Mutating a minibinder against antitoxin HicB

The target is the bacterial antitoxin HicB: MKDTMKYKGYFGSVHYNDNDKVFYGKLEFIRALVSYEGTDVVSLRAAFEEAVDEYFEFCKETGKQPEKPFKGSFNIRLDPALHQRLVSHAMDEGKTLNAFIKDILEKSTAEGHRAG

The starting design is a 78-residue minibinder: QKISDKALVEKIKKLTVKDEDGNEYNPDSIENFSAKKEAEKLAKKVKKVLEEAGFPVIFTKPSARFFQVLKEYLKELQ

Modelled complex:
């Protein structure tokens, strides 16, 4: 993951526009469009945190649950041969395809689960 | 809410505003600073369309930075 600002479980991107001499960004990994800008690092951070708080206020006022980043569901596109191998291995282990893939991803991304 | 994300993106890309001289701006062309008043109008149109489709929109200023952010956001919806 590239460097992002973090606040209350949300992630904010950082970009710079030289014509206007401003930093800007948006909340990432959610469907709501939440944007902010600032002229320096301090004001950018403040705007980011304010934008997150405004999003929470919007949700409260409208009776909506705030959307969480990383819901645990996503789509991928695989070569047909890889798709077939995954199904075959899952069947050999008596697992659903989803359960088998989850196990692989967990093992591959868990730094602390290896003998190290 | 019944509109697909792809159809929503296409609808937003087709939104326009005109200035007093008759020049027309869309989200891709509105990055020009000289169109600040038009940028505010267009951002409000975009916000309305997104909110009608069920996507909350929060921004502090309807500026050209919003349209730079919007371009990235629309790519993520596709």
């Amino acid at each position: 993951m590239k460097d992002t600002m973090k606040y209350k479980g949300y992630f904010g991107s950082v970009h710079y526009n030289d014509n206007d001499k401003v930093f800007y960004g948006k909340l990432e990994f959610i469907r709501a469009l939440v944007s902010y800008e600032g002229t320096d690092v301090v004001s950018l951070r403040a705007a980011f945190e304010e934008a997150v708080d405004e999003y929470f206020e919007f949700c409260k006022e409208t009776g909506k649950q705030p959307e969480k980043p990383f819901k645990g569901s996503f789509n991928i596109r695989l070569d047909p041969a890889l798709h077939q191998r995954l199904v075959s291995h899952a069947m050999d282990e008596g697992k659903t395809l989803n359960a088998f893939i989850k196990d692989i991803l967990e093992k591959s991304t868990a730094e602390g689960h290896r003998a190290g | 809410q019944k509109i697909s994300d792809k159809a929503l993106v296409e609808k937003i890309k087709k939104l326009t505003v005109k200035d007093e001289d008759g020049n027309e701006y869309n989200p891709d062309s509105i990055e020009n600073f000289s169109a600040k008043k038009e940028a505010e109008k267009l951002a409000k149109k975009v916000k309305k369309v997104l909110e009608e489709a069920g996507f909350p929109v929060i921004f502090t200023k309807p500026s050209a930075r919003f349209f730079q952010v919007l371009k990235e956001y629309l790519k993520e919806l596709q």

All structures and binding outcomes here come from computation, not from experiment.

1. With the binder mutations K61R and Y73I, does the design still hold onto the target as well as before? No, it is predicted to hold on less well, so the starting design remains the current lead. Binder Y73 lies against target K26, R31 and L33 and hydrogen-bonds to the R31 backbone, whereas isoleucine keeps only K26 and L33. Binder position 61 grazes target E37 either way. Losing the broad aromatic ring may be the cost.

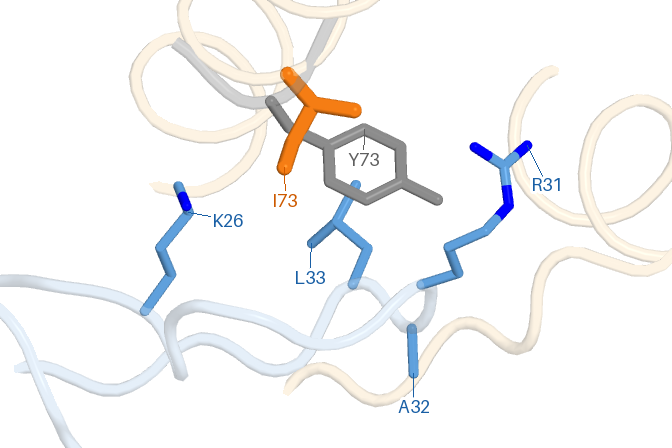
Y73I beside target K26, R31, A32 and L33, with the old side chain gray, the new one orange and the target's residues blue. Throughout, dashed lines are the polar contacts of just the one model drawn; the discussion ignores those that don't recur across predictions.

2. Do L50K and I58V compromise recognition of the target? Yes, predicted recognition suffers. Binder L50 only brushes target L33, while lysine hydrogen-bonds to the backbone of target R31. In the binder's loop, V58 keeps isoleucine's backbone hydrogen bonds to target L33 and S35 and its packing against V34 and F58, adding E54 and Y55. Although binder V69 leaves target G25, the contacts do not readily explain the decline.

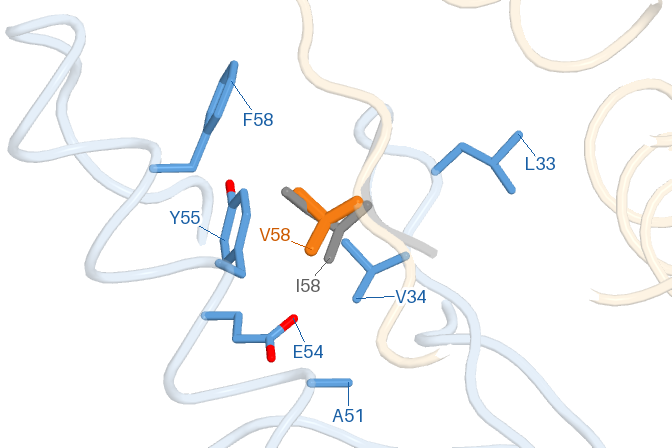
I58V among target L33, V34, E54, Y55 and F58.

3. Could P56K and L70G boost affinity for the target? No, predicted binding falls sharply. In the current lead, loop residue P56 rests against target A32 and F58 and pairs backbones with L33, which binder L70 just reaches from helix 3. The candidate has no reliable bound structure. Proline stiffens a loop and glycine tends to destabilize a helix, so either mutation could disturb the binder's shape.

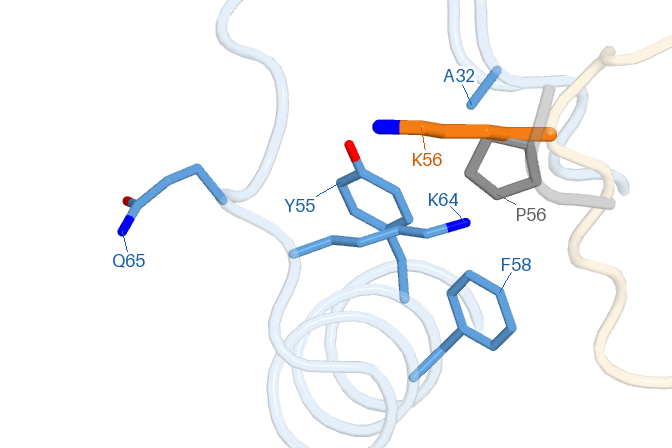
P56K near target A32, Y55, F58 and K64.

4. With I58K and F59L, is binding tightened or loosened? Loosened, by the look of the prediction. Binder K58 touches target E54 but gives up the packing against V34 and F58 and the backbone bond to S35. Binder position 59 also loses its faint contact with target S35. A charged side chain probably suits this nonpolar patch poorly.

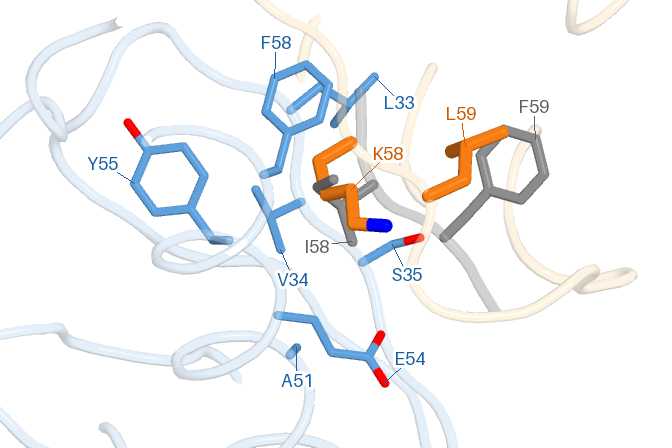
I58K and F59L beside target V34, S35, E54 and F58.

5. Does the R65L and Q68L variant hold on as well as the current lead? Yes, about as well in the model, and the mutations are not kept. These helix 3 positions lose, respectively, a salt bridge to target D20 and hydrogen bonds to target N17 and Y24. Both leucines still lie against N17 and Y24, which suggests that packing can stand in for those polar links here.

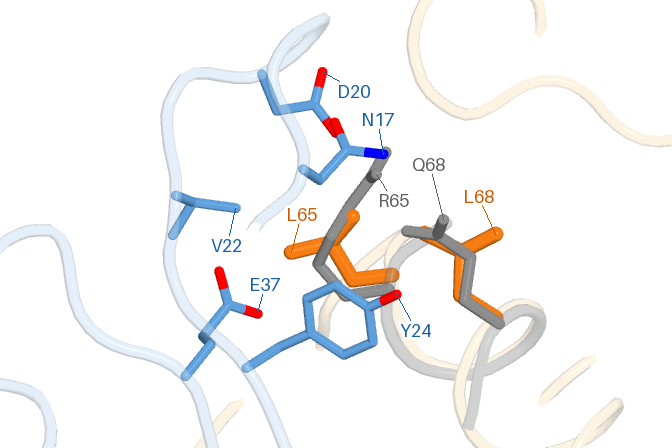
R65L and Q68L facing target N17, D20, V22, Y24 and E37.

6. Do F55L and I58N impair recognition? Yes, it is predicted to weaken. Binder position 55 stays against target R31. Binder N58 keeps the backbone bond to target L33, but loses the one to S35 and the packing against V34 and F58. As with lysine, a polar residue seems a poor substitute for isoleucine, though F55L may contribute.

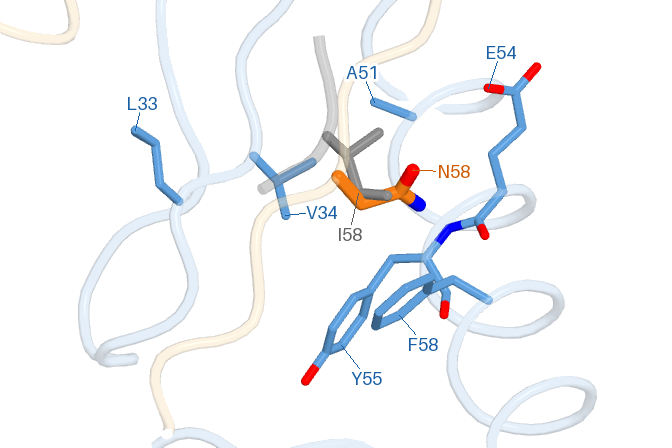
I58N among target L33, V34, Y55 and F58.

7. Could D5Y and V57W strengthen binding? No, it is expected to be far weaker. Binder position 5, in helix 1, goes from no lasting contact to resting on target R31. In the loop, however, tryptophan only skims target L33, where valine sits snugly, and neighboring binder I58 loses target F58. The bulky ring may keep the loop from seating.

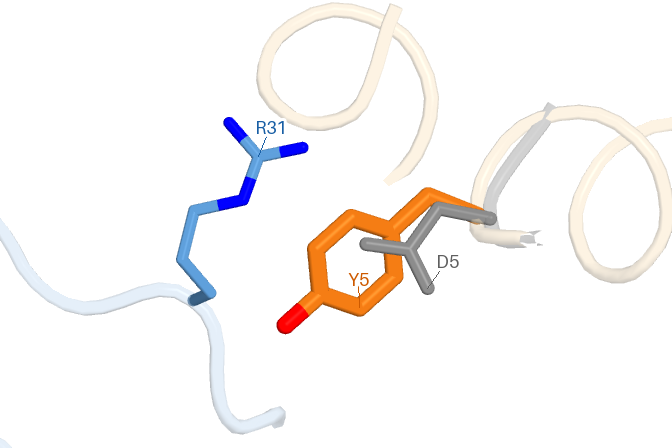
D5Y beside target R31, with the old binder laid onto the new pose.

8. With F55Q, Q68L and L70N, does binding tighten or loosen? It loosens greatly in the prediction, which gives no dependable placement of the binder. In the current lead, F55 meets target R31, Q68 hydrogen-bonds to target N17 and Y24, and L70 grazes target L33. Since Q68L is tolerated in candidate 5, suspicion falls on the two hydrophobic residues turned polar, which may support the binder's fold.

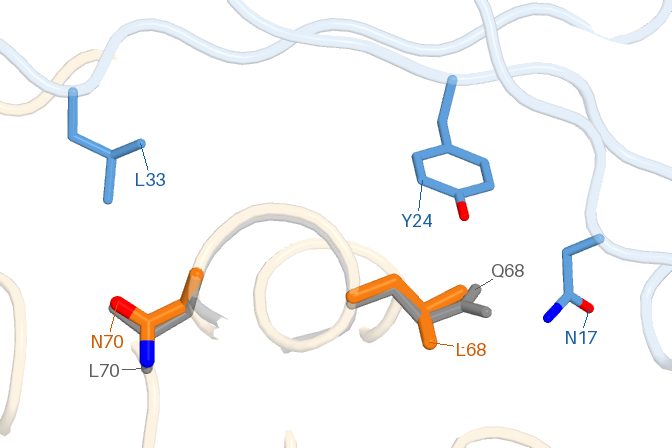
Q68L and L70N with target N17, Y24 and L33.

9. Does the I58L and V69W variant keep its hold on the target? No, its predicted hold is much poorer, and its bound arrangement is uncertain. Binder V69, in helix 3, sits against target strand residues Y24, G25, K26 and S35, where tryptophan may not fit. Leucine also branches differently from binder I58, which could spoil the fit against target V34 and F58.

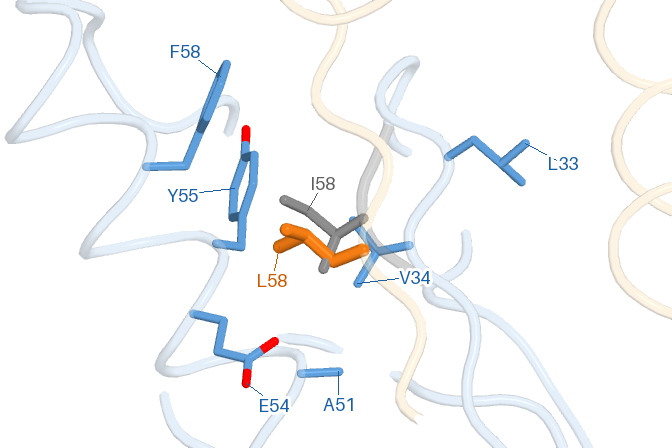
I58L near target L33, V34, Y55 and F58.

10. Do F66M and E72R compromise recognition? Yes, modelled recognition declines. In helix 3, binder R72 keeps glutamate's hydrogen bond to target H15 and adds packing there, but methionine loses binder F66's contact with target L33. The binder's loop gains contacts with target L33 and S35, while its V69 leaves target G25. The gains may not make up for the missing phenyl ring.

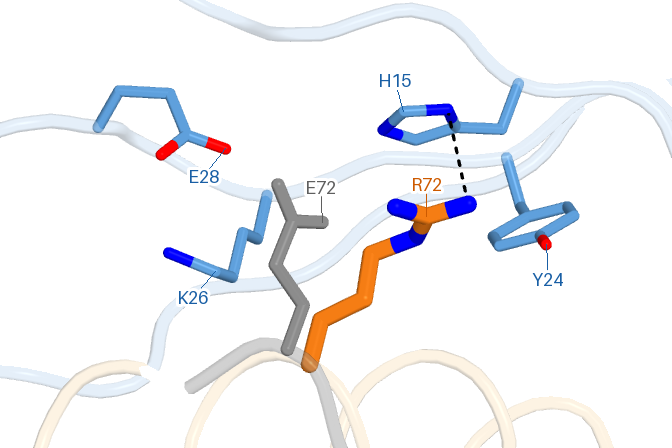
E72R beside target H15, Y24, K26 and E28.

11. Could Q68E and E76K raise affinity? No, predicted binding stays about level, and the current lead stands. Binder E68 still rests on target Y24, without glutamine's hydrogen bonds. Binder E76 forms a salt bridge with target K26 while lying near the like-charged E28, and lysine reverses those roles. Either charge meets one attraction and one repulsion, which may explain the tie.

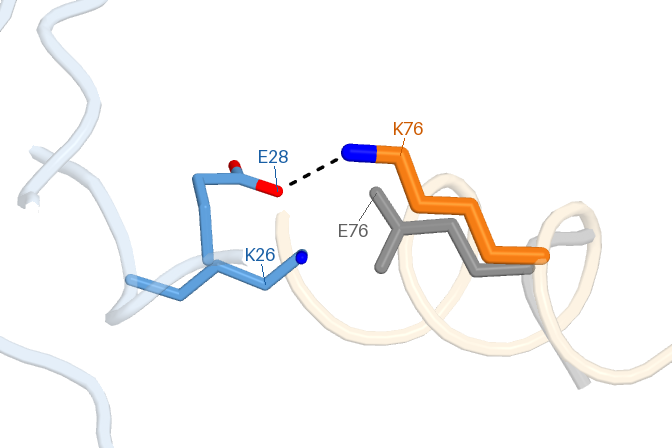
E76K with target K26 and E28.

12. With V57L and F66Q, is binding tighter or looser? Much looser, according to the model, and the binder shifts position. Binder L57 trades valine's packing on target L33 for Y55 and F58, and takes over the backbone bond made by binder P56. Binder Q66 loses target L33, while binder Q68 and V69 no longer pack against target Y24. The hydrophobic pair around L33 probably helps align the whole interface.

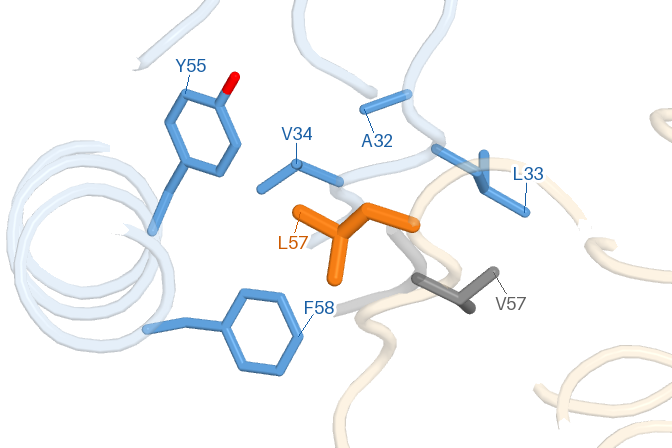
V57L among target A32, L33, V34, Y55 and F58.

13. Does the T60K and Q68L variant hold on as well as before? Yes, and even better by prediction, so it becomes the current lead. Where binder T60 hardly reaches target E54, lysine extends from the loop to form salt bridges with E50 and E54 on a target helix. Binder L68 drops glutamine's hydrogen bonds but stays on target Y24, and binder R65 gains a salt bridge to target E37. The added charge pairing is the likeliest cause, though T60K is not tested alone.

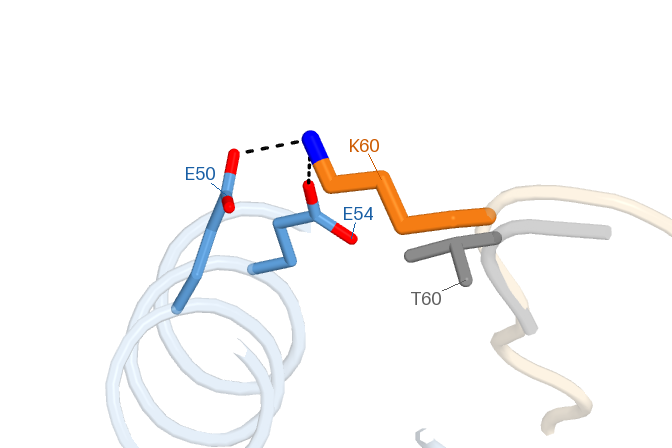
T60K facing target E50 and E54.

14. Do F55Y and S63K harm recognition? Yes, it is predicted to fall below that of the new lead. Tyrosine keeps the binder loop's packing against target R31 and adds a hydrogen bond. Binder position 63 loses its glancing contact with target E37, and binder V69 loses target G25. These small changes offer no clear explanation.

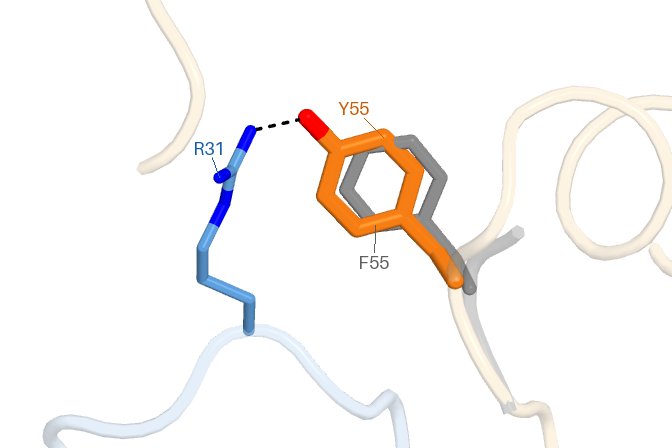
F55Y beside target R31.

15. Could K60R and F66Y boost affinity? No, computed binding drops steeply. Arginine keeps the positive charge but makes no lasting contact, so the salt bridges to target E50 and E54 disappear. Binder Y66 lies on target L33 as phenylalanine does. The lost bridges probably matter, but tyrosine's hydroxyl could also be costly in nonpolar surroundings.

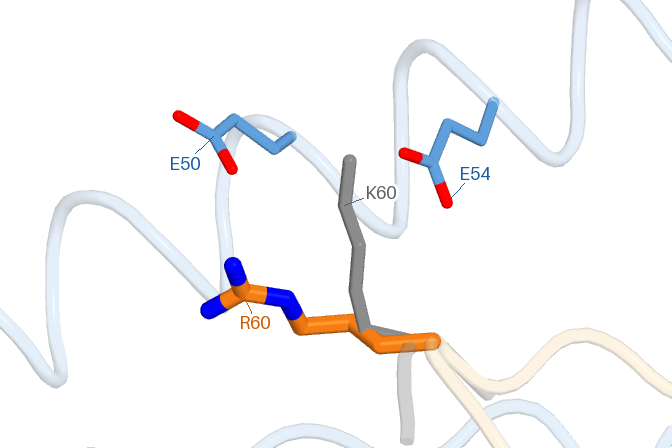
K60R with target E50 and E54.

16. With E31K and R65E, is binding tightened or loosened? Tightened, the prediction suggests, and both mutations join the current lead. Binder E65 keeps arginine's packing and adds a hydrogen bond to target N17, which binder L68 now touches too. Yet it replaces salt bridges to target D20 and E37 with like-charge neighbors, and binder position 31 has no stable target contact before or after. The contacts leave this gain largely unexplained.

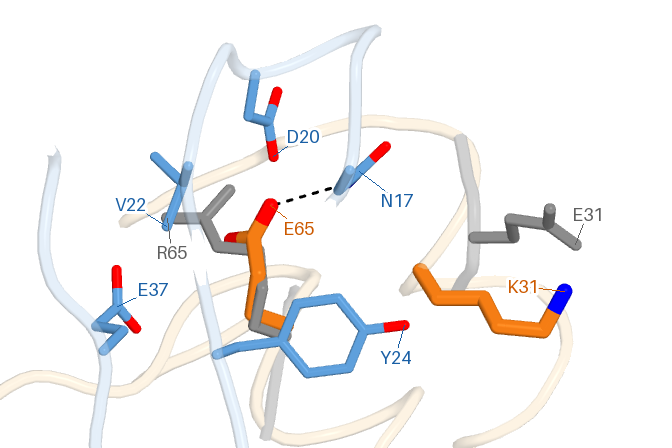
R65E and E31K, shown with target N17, D20, V22, Y24 and E37.

17. Do F33K, P62S and Y73F compromise recognition? No, predicted recognition improves, and all three are carried forward. Binder F73 loses tyrosine's contacts with target R31, including the hydrogen bond, but keeps K26 and L33 and adds A32. In the binder's loops, K33 newly brushes target D20, I58 gains target E54, and position 62 stays out of contact. Set beside candidate 1, this hints that the ring matters more than the hydroxyl, though no single mutation can claim the gain.

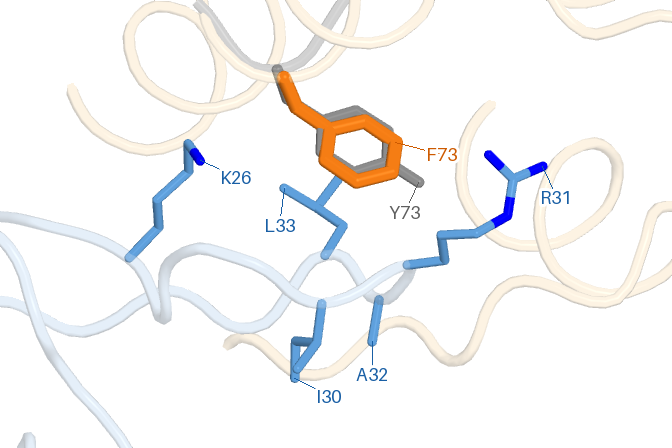
Y73F beside target K26, R31, A32 and L33.

18. Does the G54A and E65L variant still hold onto the target as well? No, it is predicted to hold on far less well, with no trustworthy bound structure, and is set aside. In the current lead, G54 grazes target K64, and E65 makes a hydrogen bond to target N17 that leucine's side chain cannot. Because leucine is tolerated there in candidate 5, the loop may need glycine's backbone freedom, although the surrounding sequence has since changed.

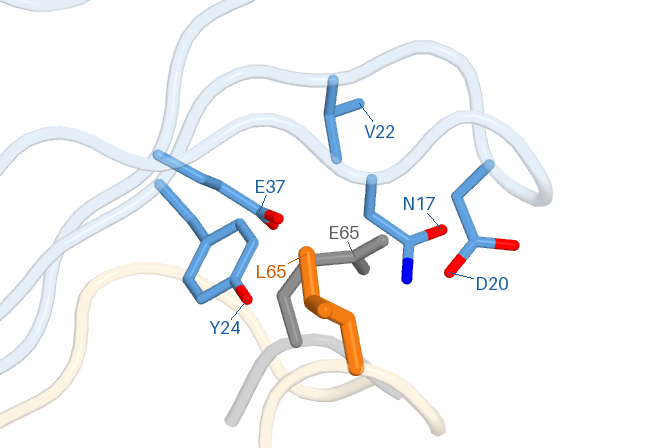
E65L facing target N17, D20, V22, Y24 and E37.

The best design overall is candidate 17, which carries E31K, F33K, T60K, P62S, R65E, Q68L and Y73F and is predicted to bind far better than the start: QKISDKALVEKIKKLTVKDEDGNEYNPDSIKNKSAKKEAEKLAKKVKKVLEEAGFPVIFKKSSAEFFLVLKEFLKELQ

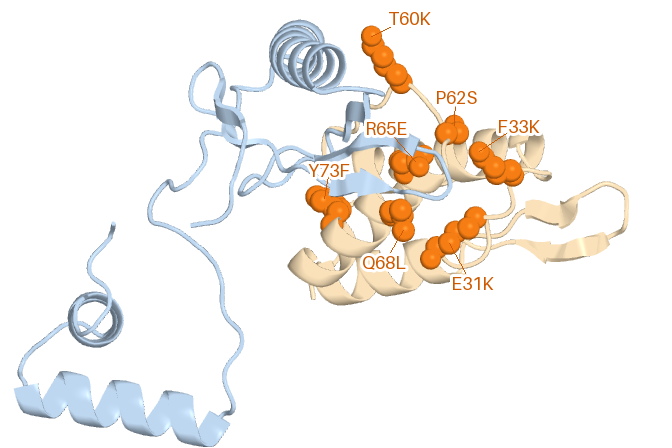
The whole final complex, with the target pale blue, the binder pale orange and the side chains that differ from the start as orange spheres.

So what does HicB want from a binder? The predictions favor a loop that pairs its backbone with target L33 and S35 through binder P56 and I58, while covering target A32, V34, Y55 and F58 with nonpolar side chains. They also favor enclosing target L33 with binder V57, F66 and an aromatic ring at 73, and placing a compact V69 against the target's strands.

Around that core, they favor lysine at binder 60, which pairs with target E50 in the confidently modelled final complex. There, binder D5 and F55 meet target R31, and binder S63 hydrogen-bonds to target E37. Binder 65 and 68 accept varied side chains that keep packing near target Y24, and 76 appears to accept either charge.

Because the mutations come in groups, the cautions are inferences. The predictions disfavor larger residues at binder 57 or 69, polar ones at 58 or 66, arginine at 60, and the replacement of G54, F55, P56 or L70.